User: The target is a DUF2267 domain-containing protein from Myxococcota: MATLVEQIGKDPVRPQVIADCVDLIDAQVKQKGFMIKSAYAMIKGIKKKFIPEVVDTLLDDWLGKIQPHYDKWAATSISPPASSFSDYVIARSDDVAEDLLSVTDARAEKTSHTTAKKMYGRMRAGAKKDVIEAMPELSKMIERHLAAIPKSAAQ

The starting antibody Fv, numbered sequentially along each chain: VH: QVQLVQSGAEVKKPGASVKVSCKASGYTSPFSFINWMRQAPGQGLEWMGWILDDLGLTTYADKFQGRVTFTLDTSISTAYMELSRLRSDDTAVYYCARWVKNEDDGKEGGIWGQGTLVTVSS VL: DVVMTQSPLSLPVTLGQPASISCRSSQSFEDTDEFSILHWYLQKPGQSPQLLIYEDSKRASGVPDRFSGSGSGTDFTLKISRVEAEDVGVYYCMQAIGIYRTFGQGTKLEIK

Predicted starting complex, target first:
């Protein structure tokens, strides 16, 4: 079975996956207070492509962290499955969020970009809660893209 | 409680520079923006730009681009606005303001300094 | 470049009566990709400005419920249901679109 990276992490699907992730991030920020919205706007004003580029840089690693959860869900082999992949991931959102944040934690530790490292450190304290809150939309986005792949391509 | 105390009034000649300080006390939340505004005598408020706390990210209003610089010294919780090549129409009260989130009521708000009069005259 | 136009510029009001201040943006908040927010400030005589309303309609800490904000698109309104003596001053709207901020020209509220 093709991996998540192979199915939705490559052309021609990848650009829309990146755009959907950016939209998800925008939607999450929209729910935040004026200070967080303003910080986000400032970052985008300095470099308009910053958020899409971060998503593009990290997407393979993020999909790689989701892959074991997807494999375990798929291995239930019940037809129809007892729960959707989305429901499965939501039930495990604490673990999934920590797995996803491990990617950004590792990148922040290695970066030489002082401003980005400081920004991440400030956001990290609440980031797990934010990822958990976004889990329903994140998992539905993944399901939507997987469902849209022609069967011959997915095999 | 957060308070902003600005440096005292200044009298400058055209062509000089002025540096206004804005010292914060009390607790502030993450991603605290320091905005700078001015108000010429008898006129309305004019936004000059902002700096994101110790990250050093700045945005300047187009009118002031190239003449204004914002800095922050986090070790003494003090922001600075420096305006160069002063003209007589730069005579104004200069304000700093911080966006803050109140403690337990969760409401957001802005705290303004008392203002610093800068007079530019020959 | 966003222009914020307030009306009226001068607003004499009888104590206890309602007051309404209008703020019009040259650019619709709803037409932009960026987050767009409108605030209202009051500058009482001899004082620094203070925040009244943030994010279009939310009252800042300590602001009485007789102050309310509303609006969308290009048109925004600040209302005072019953004007009190301490409400005297100059009211400013401020639009925050993306990284830029723009004040309206101000509305001076006075008691008749």
């Amino acid at each position: 079975m093709a991996t998540l990276v192979e199915q939705i992490g490559k052309d021609p699907v990848r650009p829309q996956v990146i755009a959907d992730c950016v939209d998800l991030i925008d939607a999450q920020v929209k729910q935040k207070g004026f200070m967080i919205k303003s910080a986000y706007a400032m970052i985008k004003g300095i470099k308009k492509k910053f958020i899409p580029e971060v998503v593009d840089t990290l997407l393979d690693d993020w999909l790689g962290k989701i892959q074991p959860h997807y494999d375990k869900w798929a291995a239930t082999s019940i037809s129809p499955p007892a729960s959707s992949f989305s429901d499965y991931v939501i039930a495990r959102s604490d673990d999934v969020a920590e797995d996803l944040l491990s990617v950004t934690d590792a990148r922040a530790e290695k970066t030489s970009h002082t401003t980005a490292k400081k920004m991440y450190g400030r956001m990290r304290a609440g980031a797990k809660k934010d990822v958990i809150e976004a889990m329903p939309e994140l998992s539905k986005m993944i399901e939507r893209h997987l469902a849209a792949i022609p069967k011959s391509a997915a095999q | 409680q957060v308070q902003l105390v600005q440096s005292g009034a200044e009298v400058k000649k055209p062509g000089a520079s002025v540096k206004v300080s804005c010292k914060a006390s009390g607790y502030t939340s993450p991603f605290s923006f320091i905005n700078w505004m001015r108000q010429a005598p008898g006129q309305g408020l004019e936004w000059m730009g902002w700096i994101l706390d110790d990250l050093g990210l700045t945005t300047y209003a187009d009118k002031f681009q190239g003449r204004v610089t914002f800095t922050l010294d986090t070790s003494i919780s003090t922001a600075y606005m420096e305006l160069s090549r002063l003209r007589s129409d730069d005579t104004a009260v200069y304000y700093c303001a911080r966006w803050v989130k109140n403690e337990d009521d969760g409401k957001e708000g802005g705290i303004w300094g008392q203002g610093t009069l800068v007079t530019v005259s020959s | 470049d966003v222009v914020m136009t307030q009306s009226p510029l001068s607003l004499p009001v009888t104590l206890g009566q309602p007051a309404s201040i209008s703020c019009r943006s040259s650019q619709s908040f709803e037409d932009t990709d960026e987050f767009s927010i409108l605030h209202w400030y009051l500058q009482k005589p001899g004082q620094s400005p203070q925040l009244l309303i943030y994010e279009d309609s939310k009252r800042a800490s300590g602001v009485p419920d007789r102050f309310s904000g509303s609006g969308s698109g290009t048109d925004f309104t600040l209302k005072i249901s019953r004007v009190e003596a301490e409400d005297v001053g100059v009211y400013y709207c401020m639009q925050a679109i993306g990284i830029y901020r723009t004040f309206g020209q101000g509305t001076k509220l006075e008691i008749k």

Advisor: Every structure and binding outcome here is computed rather than measured.

User: VH W99, in CDR-H3, rests against the target's F34 and M35. Is predicted binding lower or higher after W99P?

Advisor: Lower. No reliable pose emerges. Proline removes the ring and restricts the backbone, and either could matter.

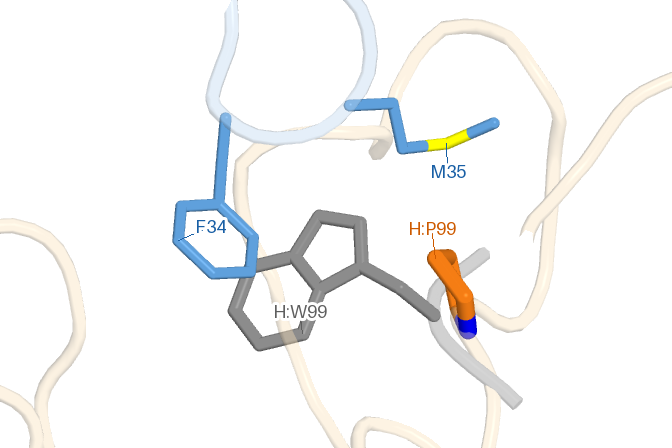
VH W99P overlaid on the earlier pose near F34 and M35, with the old side chain gray, the new orange and target residues blue. Here and below, any dashes link polar atoms that lie close in one sampled model; a bond that most other predictions lack is treated as absent in the text.

User: In CDR-H1, VH S29 grazes target M35, while VH F31 contacts target A39, M119, R122 and M123. Does the S29V/F31I mutant show enhanced affinity?

Advisor: No, predicted affinity is diminished, and the pose is uncertain. Losing the aromatic ring may hurt, but the two mutations aren't separated.

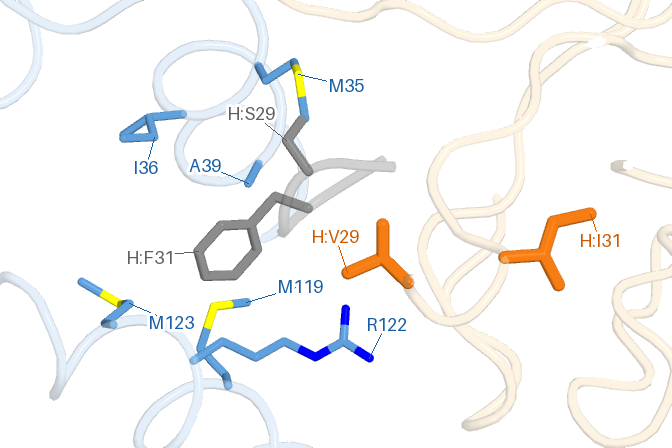
VH S29V and F31I overlaid on the earlier pose near target M35, A39, M119, R122 and M123.

User: VH L57, in CDR-H2, touches target M42, I46 and T115. Does L57F strengthen binding?

Advisor: No, modelled binding gets weaker, with no dependable pose. A rigid ring may fit here less well than leucine.

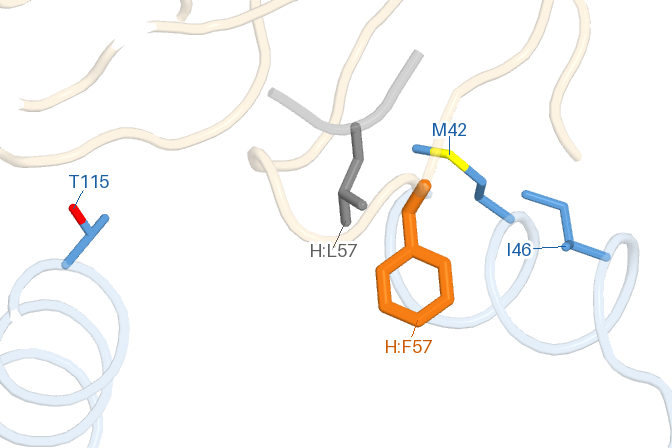
VH L57F with target M42, I46 and T115.

User: VH D54, in CDR-H2, forms a salt bridge with target R122, and VL H39, in CDR-L1, contacts target F34. With D54S and H39F, is the binder less sticky?

Advisor: Yes, it is predicted to be less sticky. Without a trustworthy pose or single mutants, neither change can be blamed.

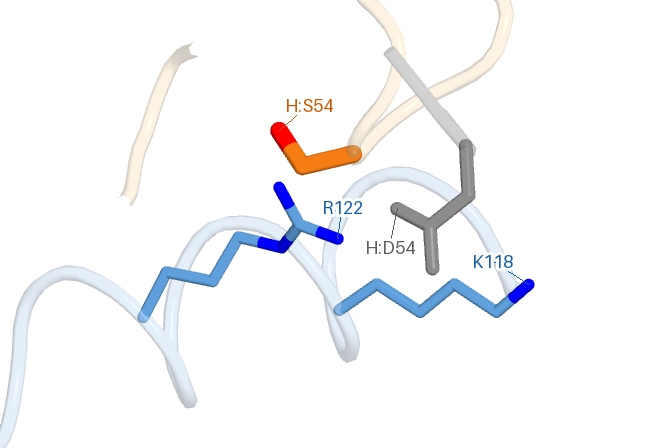
VH D54S overlaid on the earlier pose near target K118 and R122.

User: VH D53, in CDR-H2, also pairs with target R122. Does D53Q, together with VH W99I at the contact with target F34 and M35, reduce the hold?

Advisor: Yes, the computed hold is reduced. A charge and a ring disappear together, and the pose is too uncertain to explain the loss.

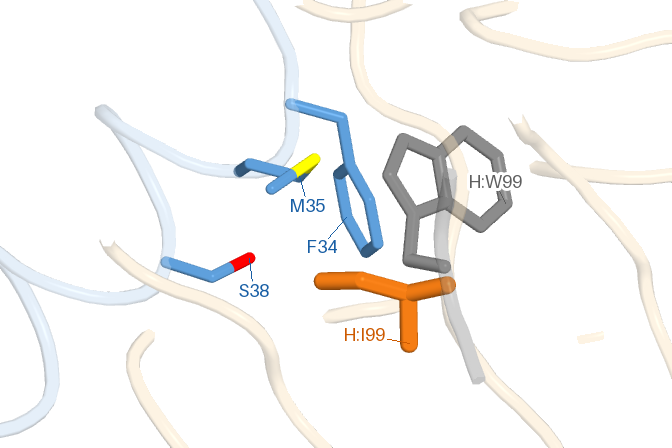
VH W99I overlaid on the earlier pose near target F34, M35 and S38.

User: True or false: VH W99V alone, at that same contact, would boost affinity.

Advisor: False; expected affinity goes down. No convincing pose appears. In this background, valine may cover too little of the hydrophobic patch.

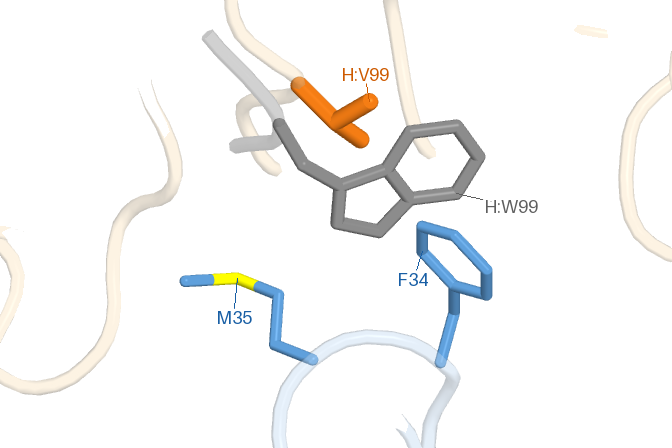
VH W99V with target F34 and M35.

User: VH W99Y keeps an aromatic ring where tryptophan meets target F34 and M35. Is binding lower or higher?

Advisor: Lower in the prediction, again without a settled pose. Aromatic character alone seems insufficient. The starting design remains the baseline.

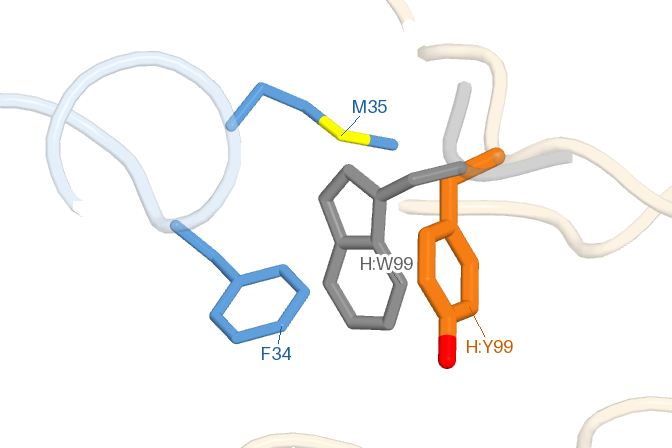
VH W99Y with target F34 and M35.

User: VH F33, in CDR-H1, touches target M35, S38 and A39, and VL I37, in CDR-L1, touches target F34. Does the F33Y/I37F mutant show enhanced affinity?

Advisor: Yes, predicted affinity is enhanced, and this becomes the baseline. VH Y33 meets target F34 and S38, while VL F37 meets target F34 and K37. VL E55 trades its backbone hydrogen bond with target F34 for packing. More aromatic enclosure of that phenylalanine may help, though neither mutation is isolated.

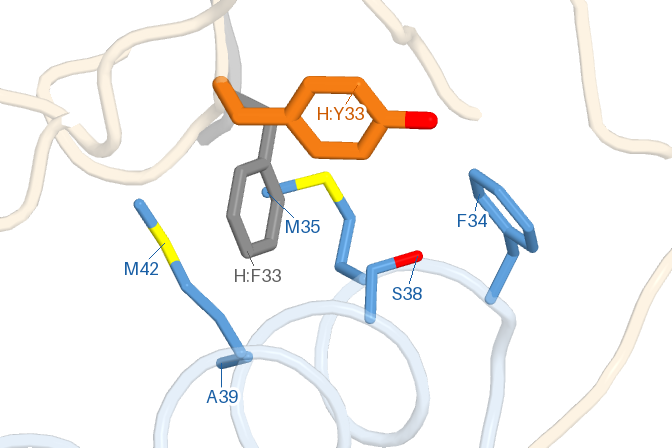
VH F33Y with target F34, M35, S38, A39 and M42.

User: Does VH D54L, replacing an aspartate paired with target R122, strengthen binding?

Advisor: Yes, it strengthens modelled binding and is kept. VH L54 lies against target M119, VH L52 and L55 reach target I43, and VH L55 also reaches target F50. Some contacts lapse, including VH F31 with target R122, but the added hydrophobic packing plausibly outweighs these and the salt bridge.

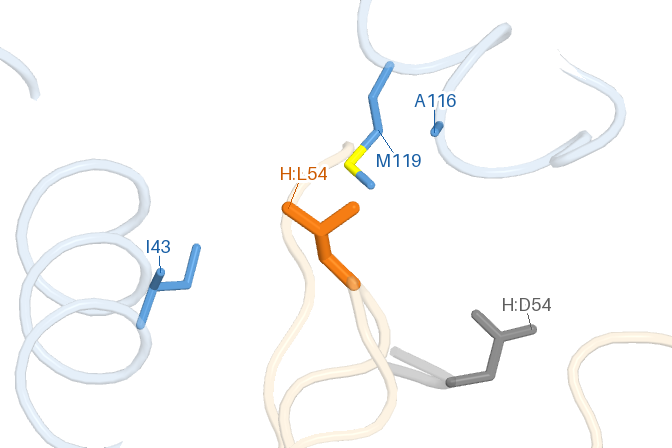
VH D54L near target I43, A116 and M119, with the old binder overlaid on the new pose.

User: VH W99 now leans only on target F34. With W99A, is the binder less sticky?

Advisor: No, it is predicted to be about equally sticky, so the baseline keeps tryptophan. Alanine still touches target F34, though VH F31 loses target M119. Perhaps the mutations carried forward make the large ring less necessary than it was initially.

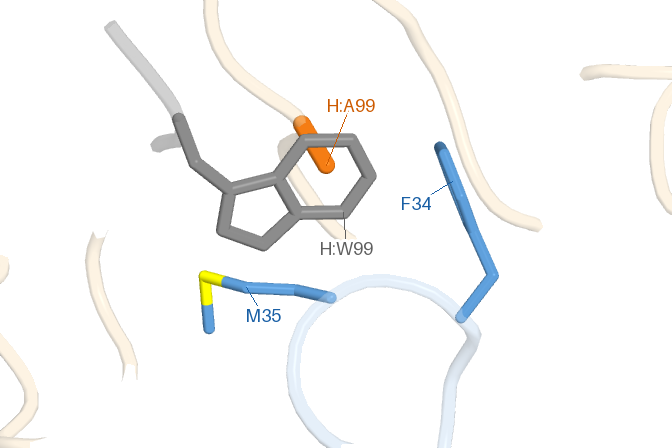
VH W99A with target F34 and M35.

User: VH S29 now sits against target M35. Does S29I reduce the hold?

Advisor: No, the computed hold is essentially unaffected, and serine stays. Isoleucine touches the same methionine while VH F31 loses it, possibly an even trade.

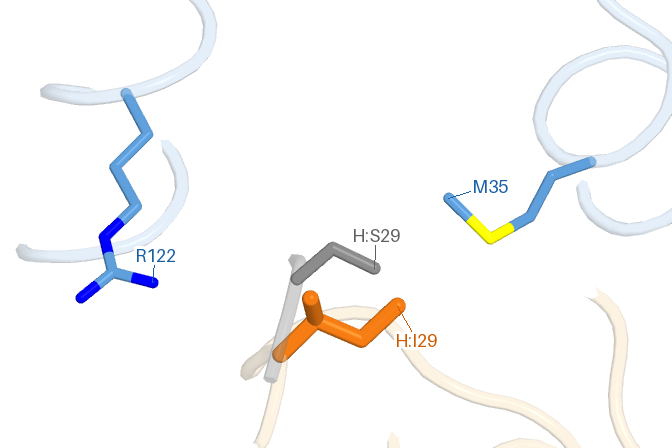
VH S29I with target M35 and R122.

User: VH D53 by now has no consistent target contact. True or false: D53P would boost affinity.

Advisor: True, predicted affinity goes up, and the mutation joins the baseline. Proline makes no consistent contact either, but VH E108 gains a hydrogen bond to the backbone of target M35, and VL A96 meets target F34, while a few other contacts drop away. The effect may be indirect, through loop shape or removal of an unpaired charge.

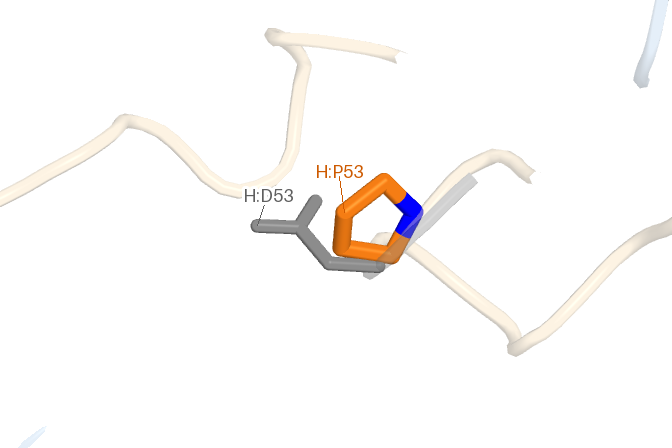
VH D53P, with no target residue close enough to draw.

User: VH Y33 contacts target F34 and S38, and VL A96, in CDR-L3, contacts target F34. Is binding lower or higher after Y33A with A96L?

Advisor: Higher, as modelled, and both carry forward. VH A33 touches target M42, and VL L96 stays on target F34. VH S32 gains target M35, and VL F35 gains target Y40 and A41. Shrinking one side chain while enlarging the other may seat the target helix better, but their separate contributions are unknown.

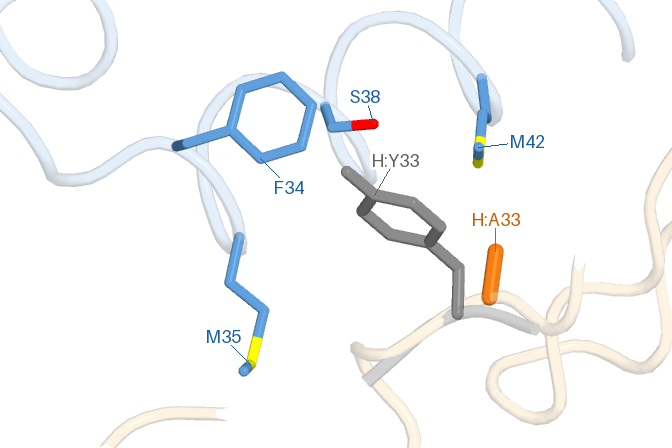
VH Y33A with target F34, M35, S38 and M42.

User: VL G98, in CDR-L3, just brushes target A41. Does G98A enhance affinity over the baseline?

Advisor: No, expected affinity is comparable, and glycine stays. The added methyl only skims target A41 and M42, probably burying too little surface to matter.

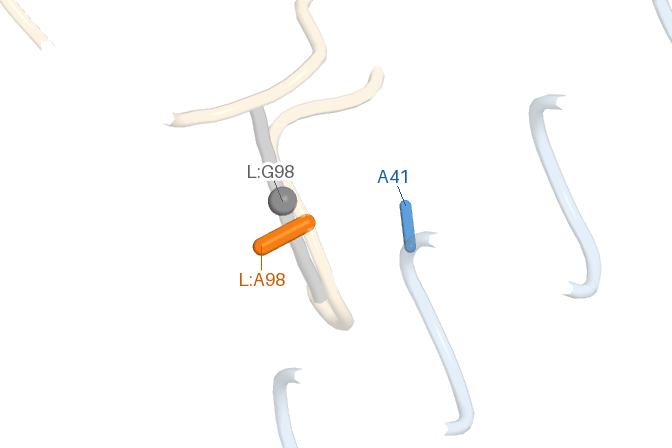
VL G98A with target A41.

User: In CDR-H2, VH L52 contacts target A39 and M42, while VH L54 now only grazes target I43. Does L52Y with L54V strengthen binding?

Advisor: No, predicted binding gets weaker, so both leucines stay. Tyrosine keeps target A39 but loses M42, and valine makes no lasting contact. VH L55 loses target F50, and VH L57 loses target I43 and K47. The pair may shift the loop off its hydrophobic patch.

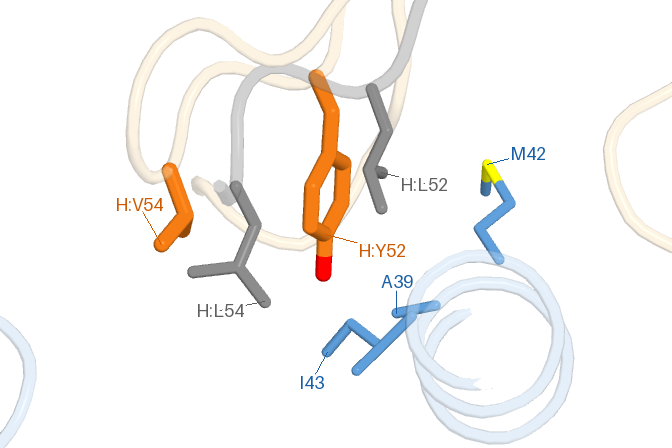
VH L52Y and L54V with target A39, M42 and I43.

User: VH T59, in CDR-H2, lightly touches target I46. With T59F, is the binder less sticky?

Advisor: No, it is about equally sticky in the prediction, and threonine stays. The ring settles against target I46, but the contacts don't explain why this brings no gain.

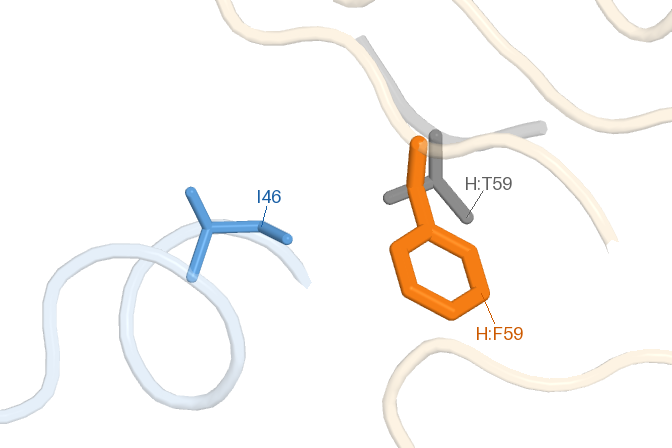
VH T59F with target I46.

User: Which design is best overall?

Advisor: The one carrying VH F33A, D53P and D54L with VL I37F and A96L, predicted to bind far better than the start: VH: QVQLVQSGAEVKKPGASVKVSCKASGYTSPFSAINWMRQAPGQGLEWMGWILPLLGLTTYADKFQGRVTFTLDTSISTAYMELSRLRSDDTAVYYCARWVKNEDDGKEGGIWGQGTLVTVSS VL: DVVMTQSPLSLPVTLGQPASISCRSSQSFEDTDEFSFLHWYLQKPGQSPQLLIYEDSKRASGVPDRFSGSGSGTDFTLKISRVEAEDVGVYYCMQLIGIYRTFGQGTKLEIK

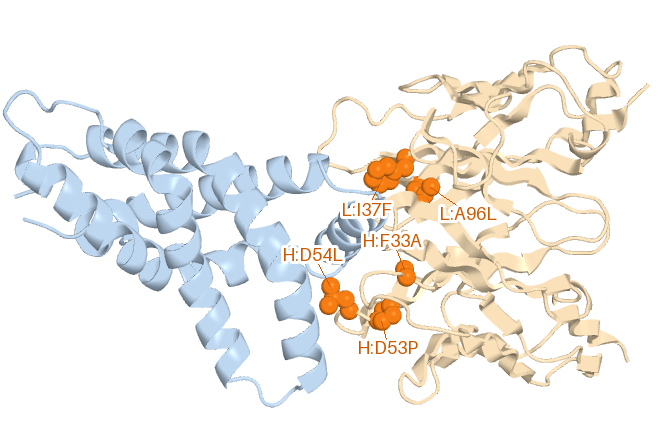
The final complex, with the target pale blue, the binder pale orange and side chains that differ from the start as orange spheres.

User: What does this target want from a binder?

Advisor: The predictions favor hydrophobic coverage along the target's helix from F34 to I46. Target F34 is enclosed by rings and nonpolar side chains, including VH W99 and VL F37, H39, Y54 and L96. Aromatic VH F31 covers target M35, I36, A39 and M123, while VL F35 covers target V29, K30, K37, Y40 and A41. Farther along, the patch formed by target M42, I43, I46 and F50 suits the leucines at VH 52, 55 and 57, supported by VH W50 and VL I99.

Polar side chains complete the modelled fit. VH E108 and VL E55 hydrogen-bond to the backbone at the helix's start, VL E55 pairs with target K37, and VL R101 hydrogen-bonds to target S38. Salt bridges to target R122 appear dispensable, since proline at VH 53 and leucine at VH 54 are favored over aspartate.

The predictions argue against phenylalanine at VH 57 and, less certainly because they come in double mutants, tyrosine at VH 52 or isoleucine at VH 31. Replacing VH W99 is risky, although alanine is tolerated in an improved background. Extra bulk at VH 29, VH 59 or VL 98 brings no clear predicted benefit.